Nanobody design against an ArsR family transcriptional regulator

A glutamate near the end of a helix stands out on this target, a negative charge among arginines and nonpolar side chains. The target is an ArsR family transcriptional regulator from the Terrabacteria group, possibly a single domain of it, and the binder is a nanobody. All structures and binding effects here are predicted by computation, and none is measured in a laboratory.

Target sequence: MHKDEAARGFAILANPNRVKICKMLYNKGDLSYDELHAIFEDEKALKDDLRTLIEGGFVVVIDKYSLRKGYVDSLMNFIKTPCGCTK

Starting nanobody: QVKLEESGGGLVQAGRSLRLSCAASEHLSSILQMGWFRQAPGKERESVAVIFRLFGSTSYADSVKGRFTISRDNAKKTLYLQMNSLKPEDTAVYYCAAFTYTDGFTLSWGQGTQVTVSS

In silico complex, binder last:
Amino acid sequence: MHKDEAARGFAILANPNRVKICKMLYNKGDLSYDELHAIFEDEKALKDDLRTLIEGGFVVVIDKYSLRKGYVDSLMNFIKTPCGCTK
Amino acid sequence: QVKLEESGGGLVQAGRSLRLSCAASEHLSSILQMGWFRQAPGKERESVAVIFRLFGSTSYADSVKGRFTISRDNAKKTLYLQMNSLKPEDTAVYYCAAFTYTDGFTLSWGQGTQVTVSS
């Protein structure tokens, strides 16, 4: 992963609601739109944050909303790697 | 809203290759997420490969990693799936799907194209 890709990924997470959405999907598994709306009452903000997460590749949509856990792991592993070496 | 038309399916022998195409009615840069899904008889529809609007990020099912490649041509408004080293287990109807945000979130599907892999 290149540093520019990592920076863009972290910028997408630089929002409390987007972090909370990712946290819910990571810990609770796939959620429907209605399940997310039950947690996030401001529907306009929810839709805007989901749009950003989906177009940025954090969330995949089939029937439900799913976190791309492998992408999240890649961002964290970039920070953990001392020399920028990948594995 | 987005109209999708798949092509390139057919009957092929195991080990051979196919390329699927999906023509879209809108510029691909306006689609949040676009991808290929498949459904084999008696099974649920599964994600095969997805490409995201930002950064060209891609995601693949484990069963197709290293064999299938998703790509797009924005000028032609076309999404591709290059399927190499085909196996009988890849036999399914393949659907192109596009996830958009206009009046709300909309998931649009093509009509599907049959891929049959014979041993």
């Amino acid at each position: 992963m290149h540093k520019d890709e990592a920076a863009r990924g972290f910028a997408i997470l630089a929002n409390p609601n987007r972090v909370k959405i990712c946290k819910m999907l990571y810990n609770k598994g796939d959620l429907s739109y209605d399940e997310l709306h039950a947690i996030f009452e401001d529907e306009k903000a929810l839709k805007d944050d989901l749009r950003t997460l989906i177009e940025g590749g954090f969330v995949v949509v089939i029937d439900k909303y799913s976190l791309r856990k492998g992408y999240v792991d890649s961002l964290m592993n970039f920070i953990k790697t001392p020399c920028g070496c990948t594995k | 809203q987005v109209k999708l038309e798949e092509s390139g399916g057919g009957l092929v022998q195991a080990g051979r290759s196919l390329r699927l195409s999906c023509a879209a009615s809108e510029h691909l840069s306006s689609i949040l997420q676009m991808g290929w899904f498949r459904q084999a008889p008696g099974k649920e529809r599964e994600s095969v490969a997805v490409i995201f609007r930002l950064f060209g990020s891609t995601s693949y099912a484990d069963s197709v990693k290293g064999r299938f490649t998703i790509s797009r041509d924005n000028a032609k408004k076309t999404l591709y799936l290059q399927m190499n080293s085909l196996k009988p287990e890849d036999t399914a109807v393949y659907y192109c799907a596009a996830f958009t945000y206009t009046d709300g979130f909309t998931l649009s599907w093509g009509q599907g194209t049959q891929v049959t892999v014979s041993s």

That glutamate is E55. Its helix also carries target K47, L50, R51 and I54, and nearby strands carry V60, V61 and Y65. Numbering is sequential along each chain and follows no antibody scheme. Every replacement is in the nanobody, whose binding loops are CDR1, CDR2 and CDR3. Each trial is compared with the reference, the best design so far, which at first is the starting nanobody.

1. What does L32->Y + R53->N + F105->E do? Prediction: it is expected to hurt greatly. In the reference, binder L32 rests against target R51, I54 and E55, binder R53 forms a salt bridge with E55, and binder F105 covers target K47, L50 and R51. The variant has no reliable pose. Losing the charge pair or placing a carboxylate near L50 could be costly, but the effects cannot be separated.

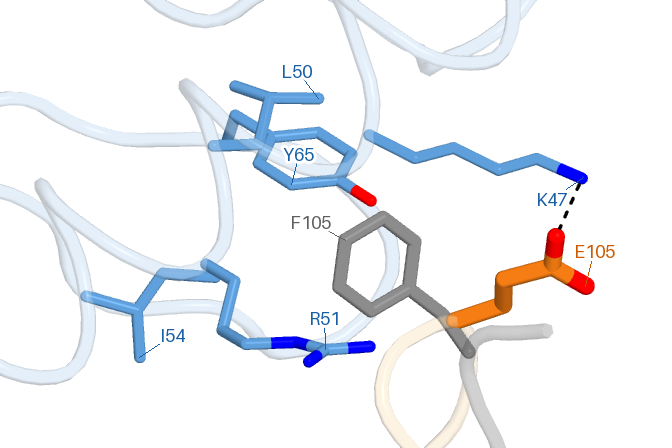
F105->E beside target K47, L50, R51, I54 and Y65, with the old side chain in gray, the new one in orange and target residues in blue. In every panel, a dashed line is a polar contact in that particular model; some don't hold up in repeat predictions, and the text doesn't count them.

2. How does F52->T + R53->K + F99->E fare? Prediction: this set is also expected to hurt badly. Binder F52 lies against target G57, V60 and R68, and binder F99 against target I54, V61 and Y65. The variant cannot be placed with confidence. Lysine keeps the charge at 53, so the lost rings are the likelier cause.

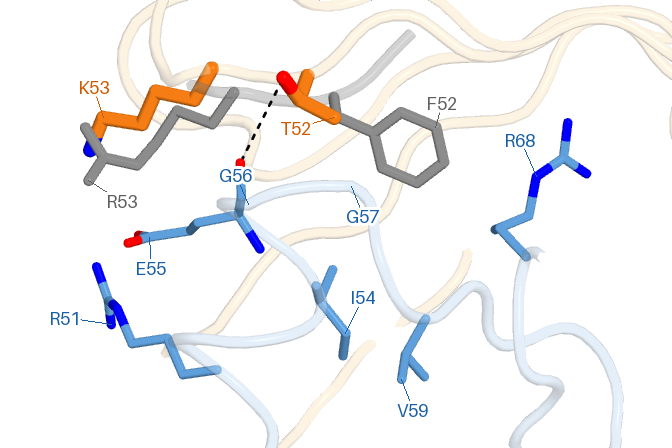
F52->T + R53->K with target I54, E55, G57 and R68.

3. What about L32->R alone, in CDR1? Prediction: it is expected to hurt severely. The leucine sits on the target helix at R51, I54 and E55, and with arginine the pose is uncertain. A long, positive side chain may be hard to fit so close to target R51.

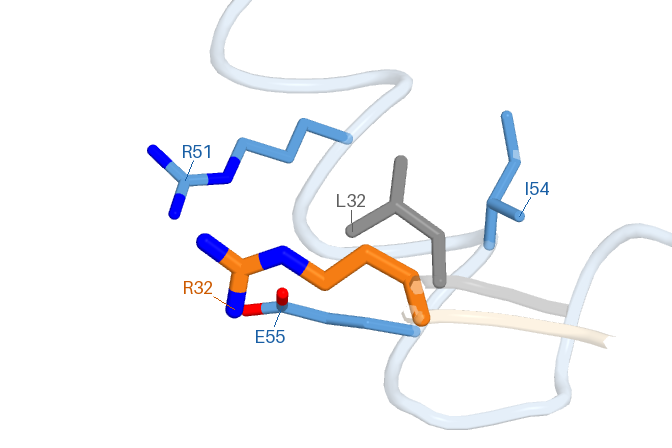
L32->R laid onto the earlier design's pose, with target R51, I54 and E55.

4. What follows from L54->K in CDR2? Prediction: this replacement is expected to hurt a great deal. Binder L54 touches target E55 and G56, and its backbone hydrogen-bonds to the backbone of E55. Lysine might seem a good partner for a glutamate, yet no dependable pose emerges. The nonpolar fit of leucine probably matters more here than charge.

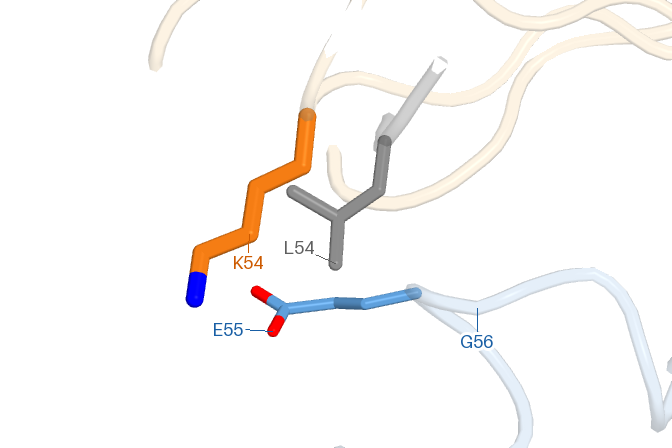
L54->K with target E55 and G56.

5. How does F55->V + S57->D + Y101->T compare? Prediction: it is expected to hurt plainly. Binder F55 leans on target R8 and I12, binder S57 only grazes target R68, and binder Y101 lies along target K47 and R51. The new pose is uncertain. Smaller side chains may leave these surfaces uncovered, though no single replacement can be blamed.

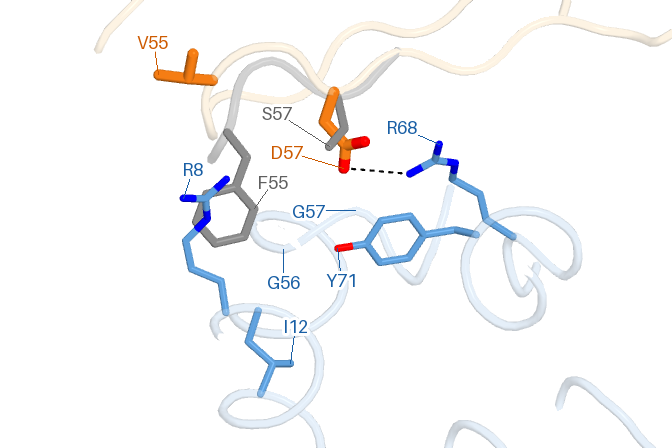
F55->V + S57->D with target R8, I12, G56 and R68.

6. What does R53->K do by itself? Prediction: little change is expected. Lysine keeps both the packing and the salt bridge with target E55, while binder Q33 shifts its packing from target V60 to V61. Either positive side chain appears to serve, which points to the other replacements in trial 2. The reference keeps arginine.

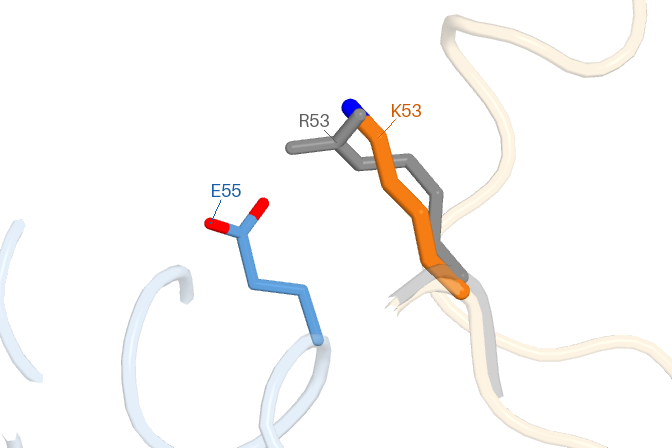
R53->K with target E55.

7. What is the effect of L54->V? Prediction: it is expected to hurt heavily. The leucine's contacts with target E55 and G56 give way to an unreliable pose. Valine is nonpolar too, but shorter and branched next to the backbone. Taken with trial 4, this suggests that leucine's shape supports the backbone hydrogen bond.

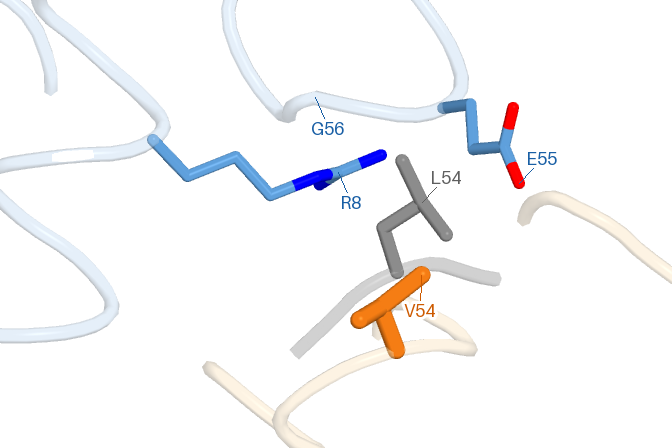
L54->V with target R8, E55 and G56.

8. How does F105->L in CDR3 fare? Prediction: it is expected to make about no difference. Leucine still meets target K47 and L50 but loses R51, and binder Y101 gains a hydrogen bond to target D48. An aromatic ring seems unnecessary at 105. The reference is unchanged.

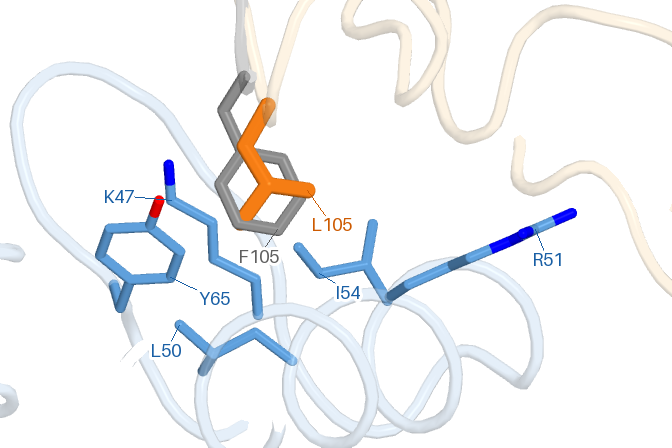
F105->L with target K47, L50, R51 and Y65.

9. What happens with F55->N? Prediction: asparagine is expected to hurt sharply. The phenylalanine covers target R8 and I12, and without it the binder has no trustworthy placement. A small polar amide is probably a poor substitute for a ring against isoleucine and the long side chain of arginine.

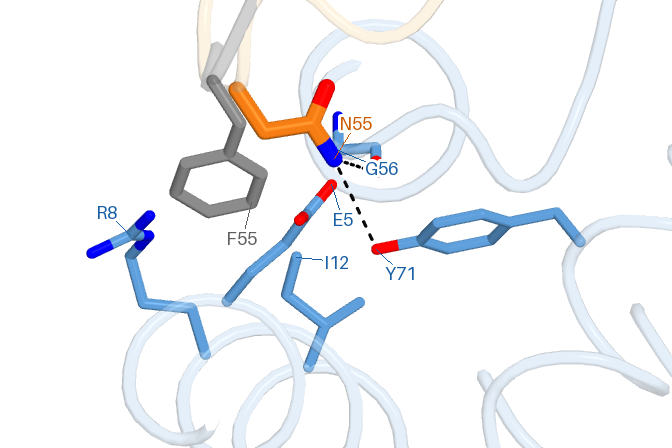
F55->N with target E5, R8, I12 and G56.

10. What does Q33->L in CDR1 bring? Prediction: it is expected to hurt greatly. Binder Q33 touches target V60 and hydrogen-bonds to the backbone of target V61. The variant's pose is uncertain. Leucine looks suited to neighbouring valines, but its side chain cannot hydrogen-bond and may leave the edge of the target strand without a partner.

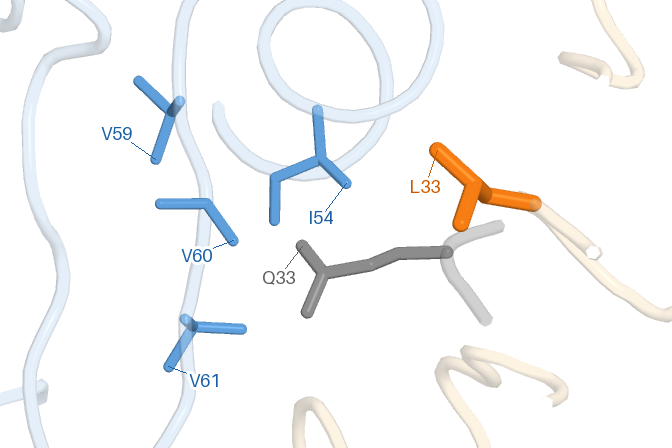
Q33->L with target I54, V59, V60 and V61.

11. How does L32->G + F99->N + F105->L compare? Prediction: the set is expected to leave binding much as it is. Binder G32 only brushes target I54 and E55, and binder N99 only brushes I54 and V61. Binder L105 meets target K47 and L50 and adds a backbone hydrogen bond to Y65, while binder Y101 loses K47. The new bond may offset the lost packing. At least in this combination, neither L32 nor F99 is essential. The reference stays.

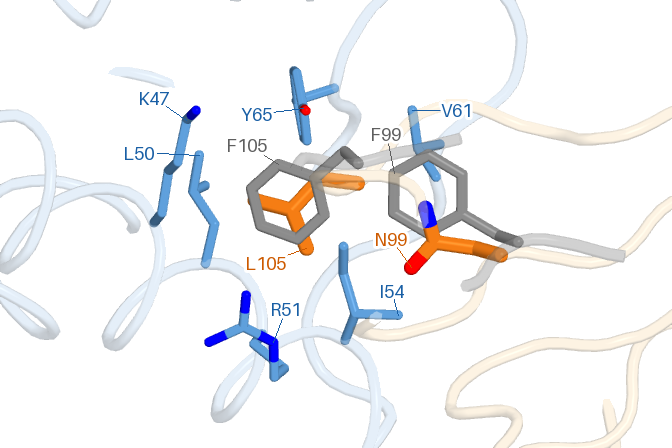
F99->N + F105->L with target K47, L50, I54, V61 and Y65.

12. What about F52->L in CDR2? Prediction: it is expected to hurt badly. The ring spans target G57, V60 and R68, and leucine yields no reliable pose. A flat ring can lie close over a glycine and alongside an arginine, which a branched side chain may fail to do. Losing this ring could also account for trial 2.

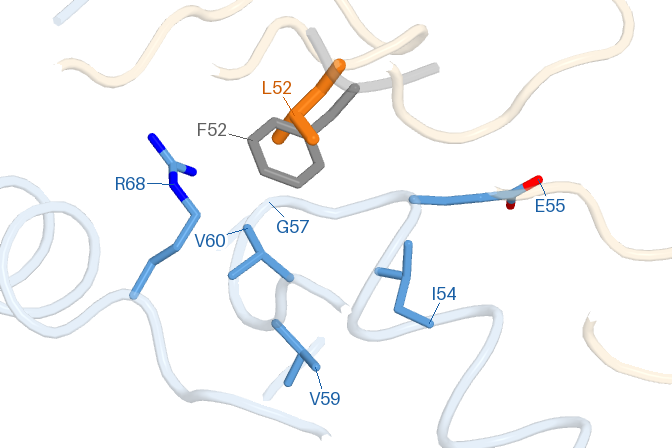
F52->L with target G57, V59, V60 and R68.

13. What does T58->E change? Prediction: no real gain or loss is expected. The backbone hydrogen bond from binder 58 to target R68 disappears, and the glutamate makes only glancing contact, with no salt bridge. Binder S59 now hydrogen-bonds to R68, and binder L107 and W109 meet target I62. These shifts seem to balance, and threonine stays.

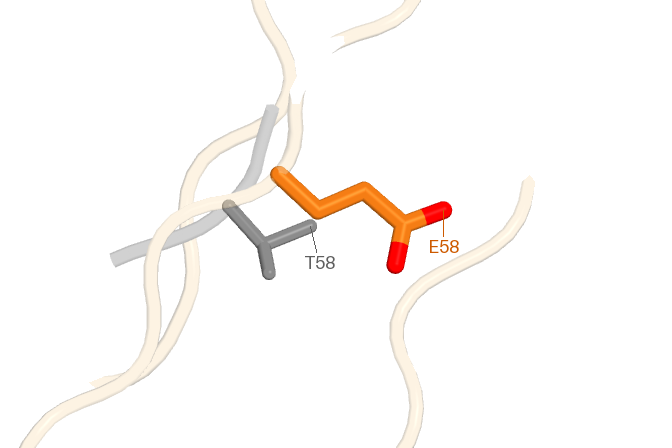
T58->E, with no target residue close enough to be drawn.

14. How does F55->W fare? Prediction: it is expected to help plainly. Tryptophan rests on target R8 and I12, as phenylalanine does. Elsewhere, binder Q33 gains contact with target I54, and binder S59 hydrogen-bonds to target R68. The broader ring probably covers its patch more fully, consistent with the losses in the valine and asparagine variants. This design becomes the reference.

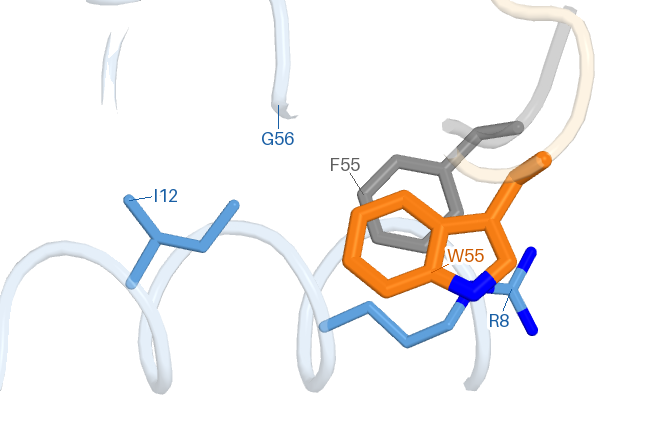
F55->W with target R8, I12 and G56.

15. What does F105->V do to the new reference? Prediction: it is expected to hurt severely. Here binder F105 reaches target Y33 as well as K47, L50 and R51. With valine, the pose is uncertain. Since leucine is tolerated in trial 8, valine may be too short to cover this surface with the rest of the loop as it stands.

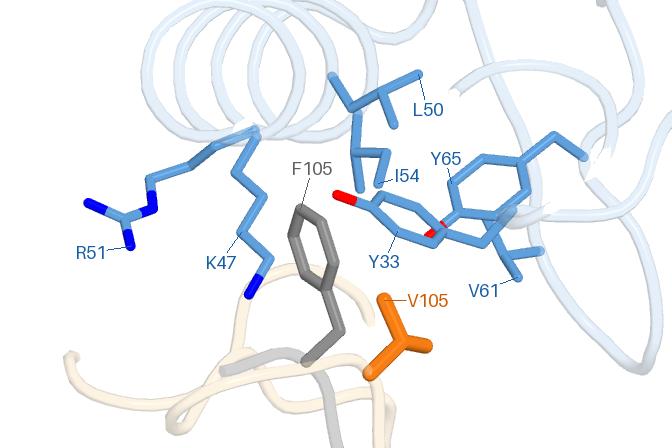
F105->V with target Y33, K47, L50, R51 and Y65.

16. What follows from L107->P in CDR3? Prediction: proline is expected to help greatly. Contact at binder 107 moves from target I62 to V61. Binder F105 gains packing and a backbone hydrogen bond with target Y65, and framework F37 reaches target V60, although binder Y101 loses target K47. Proline restricts the backbone and may hold the loop in a shape that suits the target strands. The reference now carries W55 and P107.

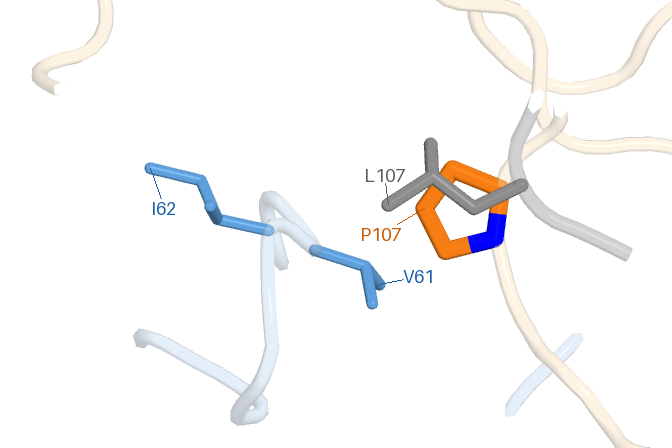
L107->P with target V61 and I62.

17. How does I31->R + Y101->L + F105->V compare? Prediction: together they are expected to help clearly. Binder 31 has no steady target contact before or after. Where binder Y101 touches only target R51, L101 covers K47, L50 and R51 and makes a backbone hydrogen bond to R51. Binder V105 gives up packing with target K47, L50 and Y65, but keeps Y33 and the backbone bond to Y65. Binder L32, F99 and T106 gain contacts with target I54, Y65 and D63, respectively. Binder Q33 and T58 lose hydrogen bonds to target V59 and R68, and binder F37 leaves target V60. Leucine may fill the space that valine vacates, which would explain the contrast with trial 15, though P107 is also present now and no replacement is isolated. All three enter the reference.

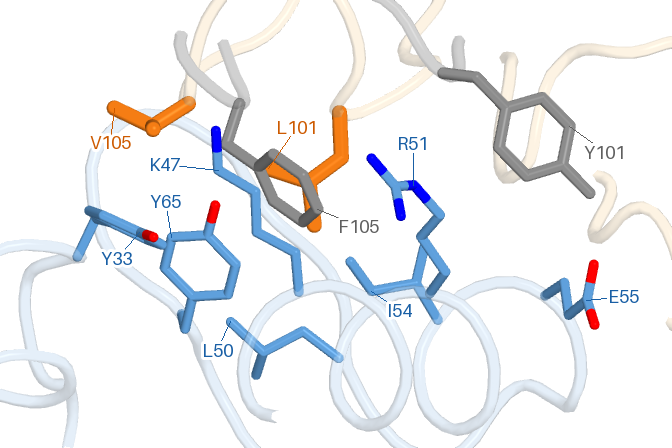
Y101->L + F105->V with target Y33, K47, L50, R51 and Y65.

18. What is the effect of G104->D in CDR3? Prediction: it is expected neither to help nor to hurt appreciably. Neither residue holds a steady contact with the target, so the added charge seems to find no partner. Binder T102 gains a backbone hydrogen bond to target K47 without evident benefit. Glycine stays.

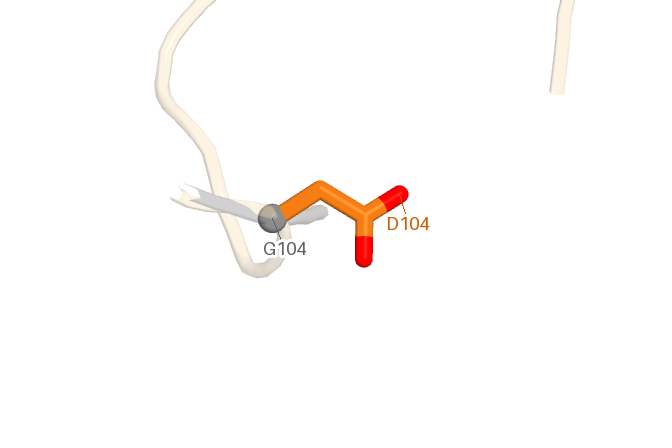
G104->D, with no target residue close enough to be drawn.

19. What does R53->K + F99->Y + T100->F do? Prediction: it is expected to hurt a great deal. In the reference, binder R53 pairs with target E55, binder F99 nestles among target I54, V61 and Y65, and binder T100 skims target R51. The variant has no dependable pose. Lysine is tolerated in trial 6, so the added hydroxyl at 99 or the bulk at 100 is the likelier cause.

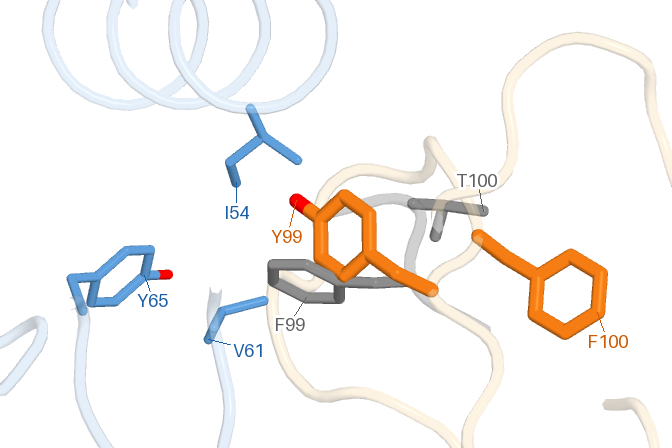
F99->Y + T100->F with target I54, V61 and Y65.

The best design is the one from trial 17, carrying I31->R + F55->W + Y101->L + F105->V + L107->P. It is predicted to bind far better than the starting nanobody, with a confidently modelled interface.

Final nanobody: QVKLEESGGGLVQAGRSLRLSCAASEHLSSRLQMGWFRQAPGKERESVAVIFRLWGSTSYADSVKGRFTISRDNAKKTLYLQMNSLKPEDTAVYYCAAFTLTDGVTPSWGQGTQVTVSS

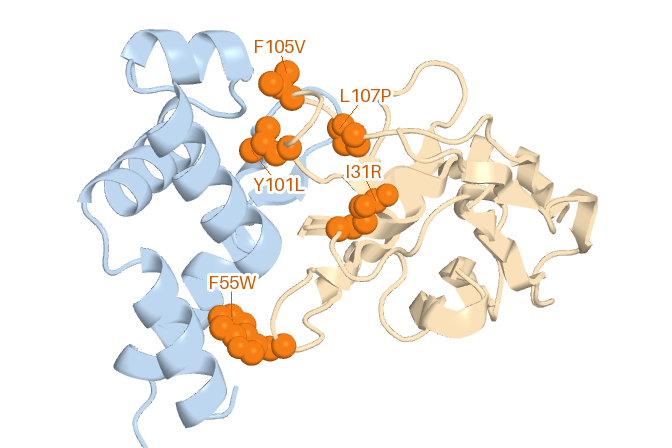
The whole final complex, with the target in pale blue, the binder in pale orange and the side chains that differ from the start as orange spheres.

Against this target, the predictions favor a CDR2 with phenylalanine at 52 over target G57, V60 and R68, arginine or lysine at 53 for target E55, leucine at 54 beside E55 and G56, and tryptophan at 55 on target R8 and I12. In CDR1, they favor glutamine at 33 to bond with the backbone of target V61. In CDR3, they favor proline at 107 against V61, and nonpolar cover for target K47 and L50, supplied by phenylalanine or leucine at 105, or by leucine at 101 in company with V105. Binder L32 and F99 pack around target I54, though both can shrink in one combination.

The predictions argue against arginine at binder 32, leucine at 33 or 52, lysine or valine at 54, a small polar residue at 55, and valine at 105 introduced alone. Added negative charge at 58 or 104 brings no expected gain.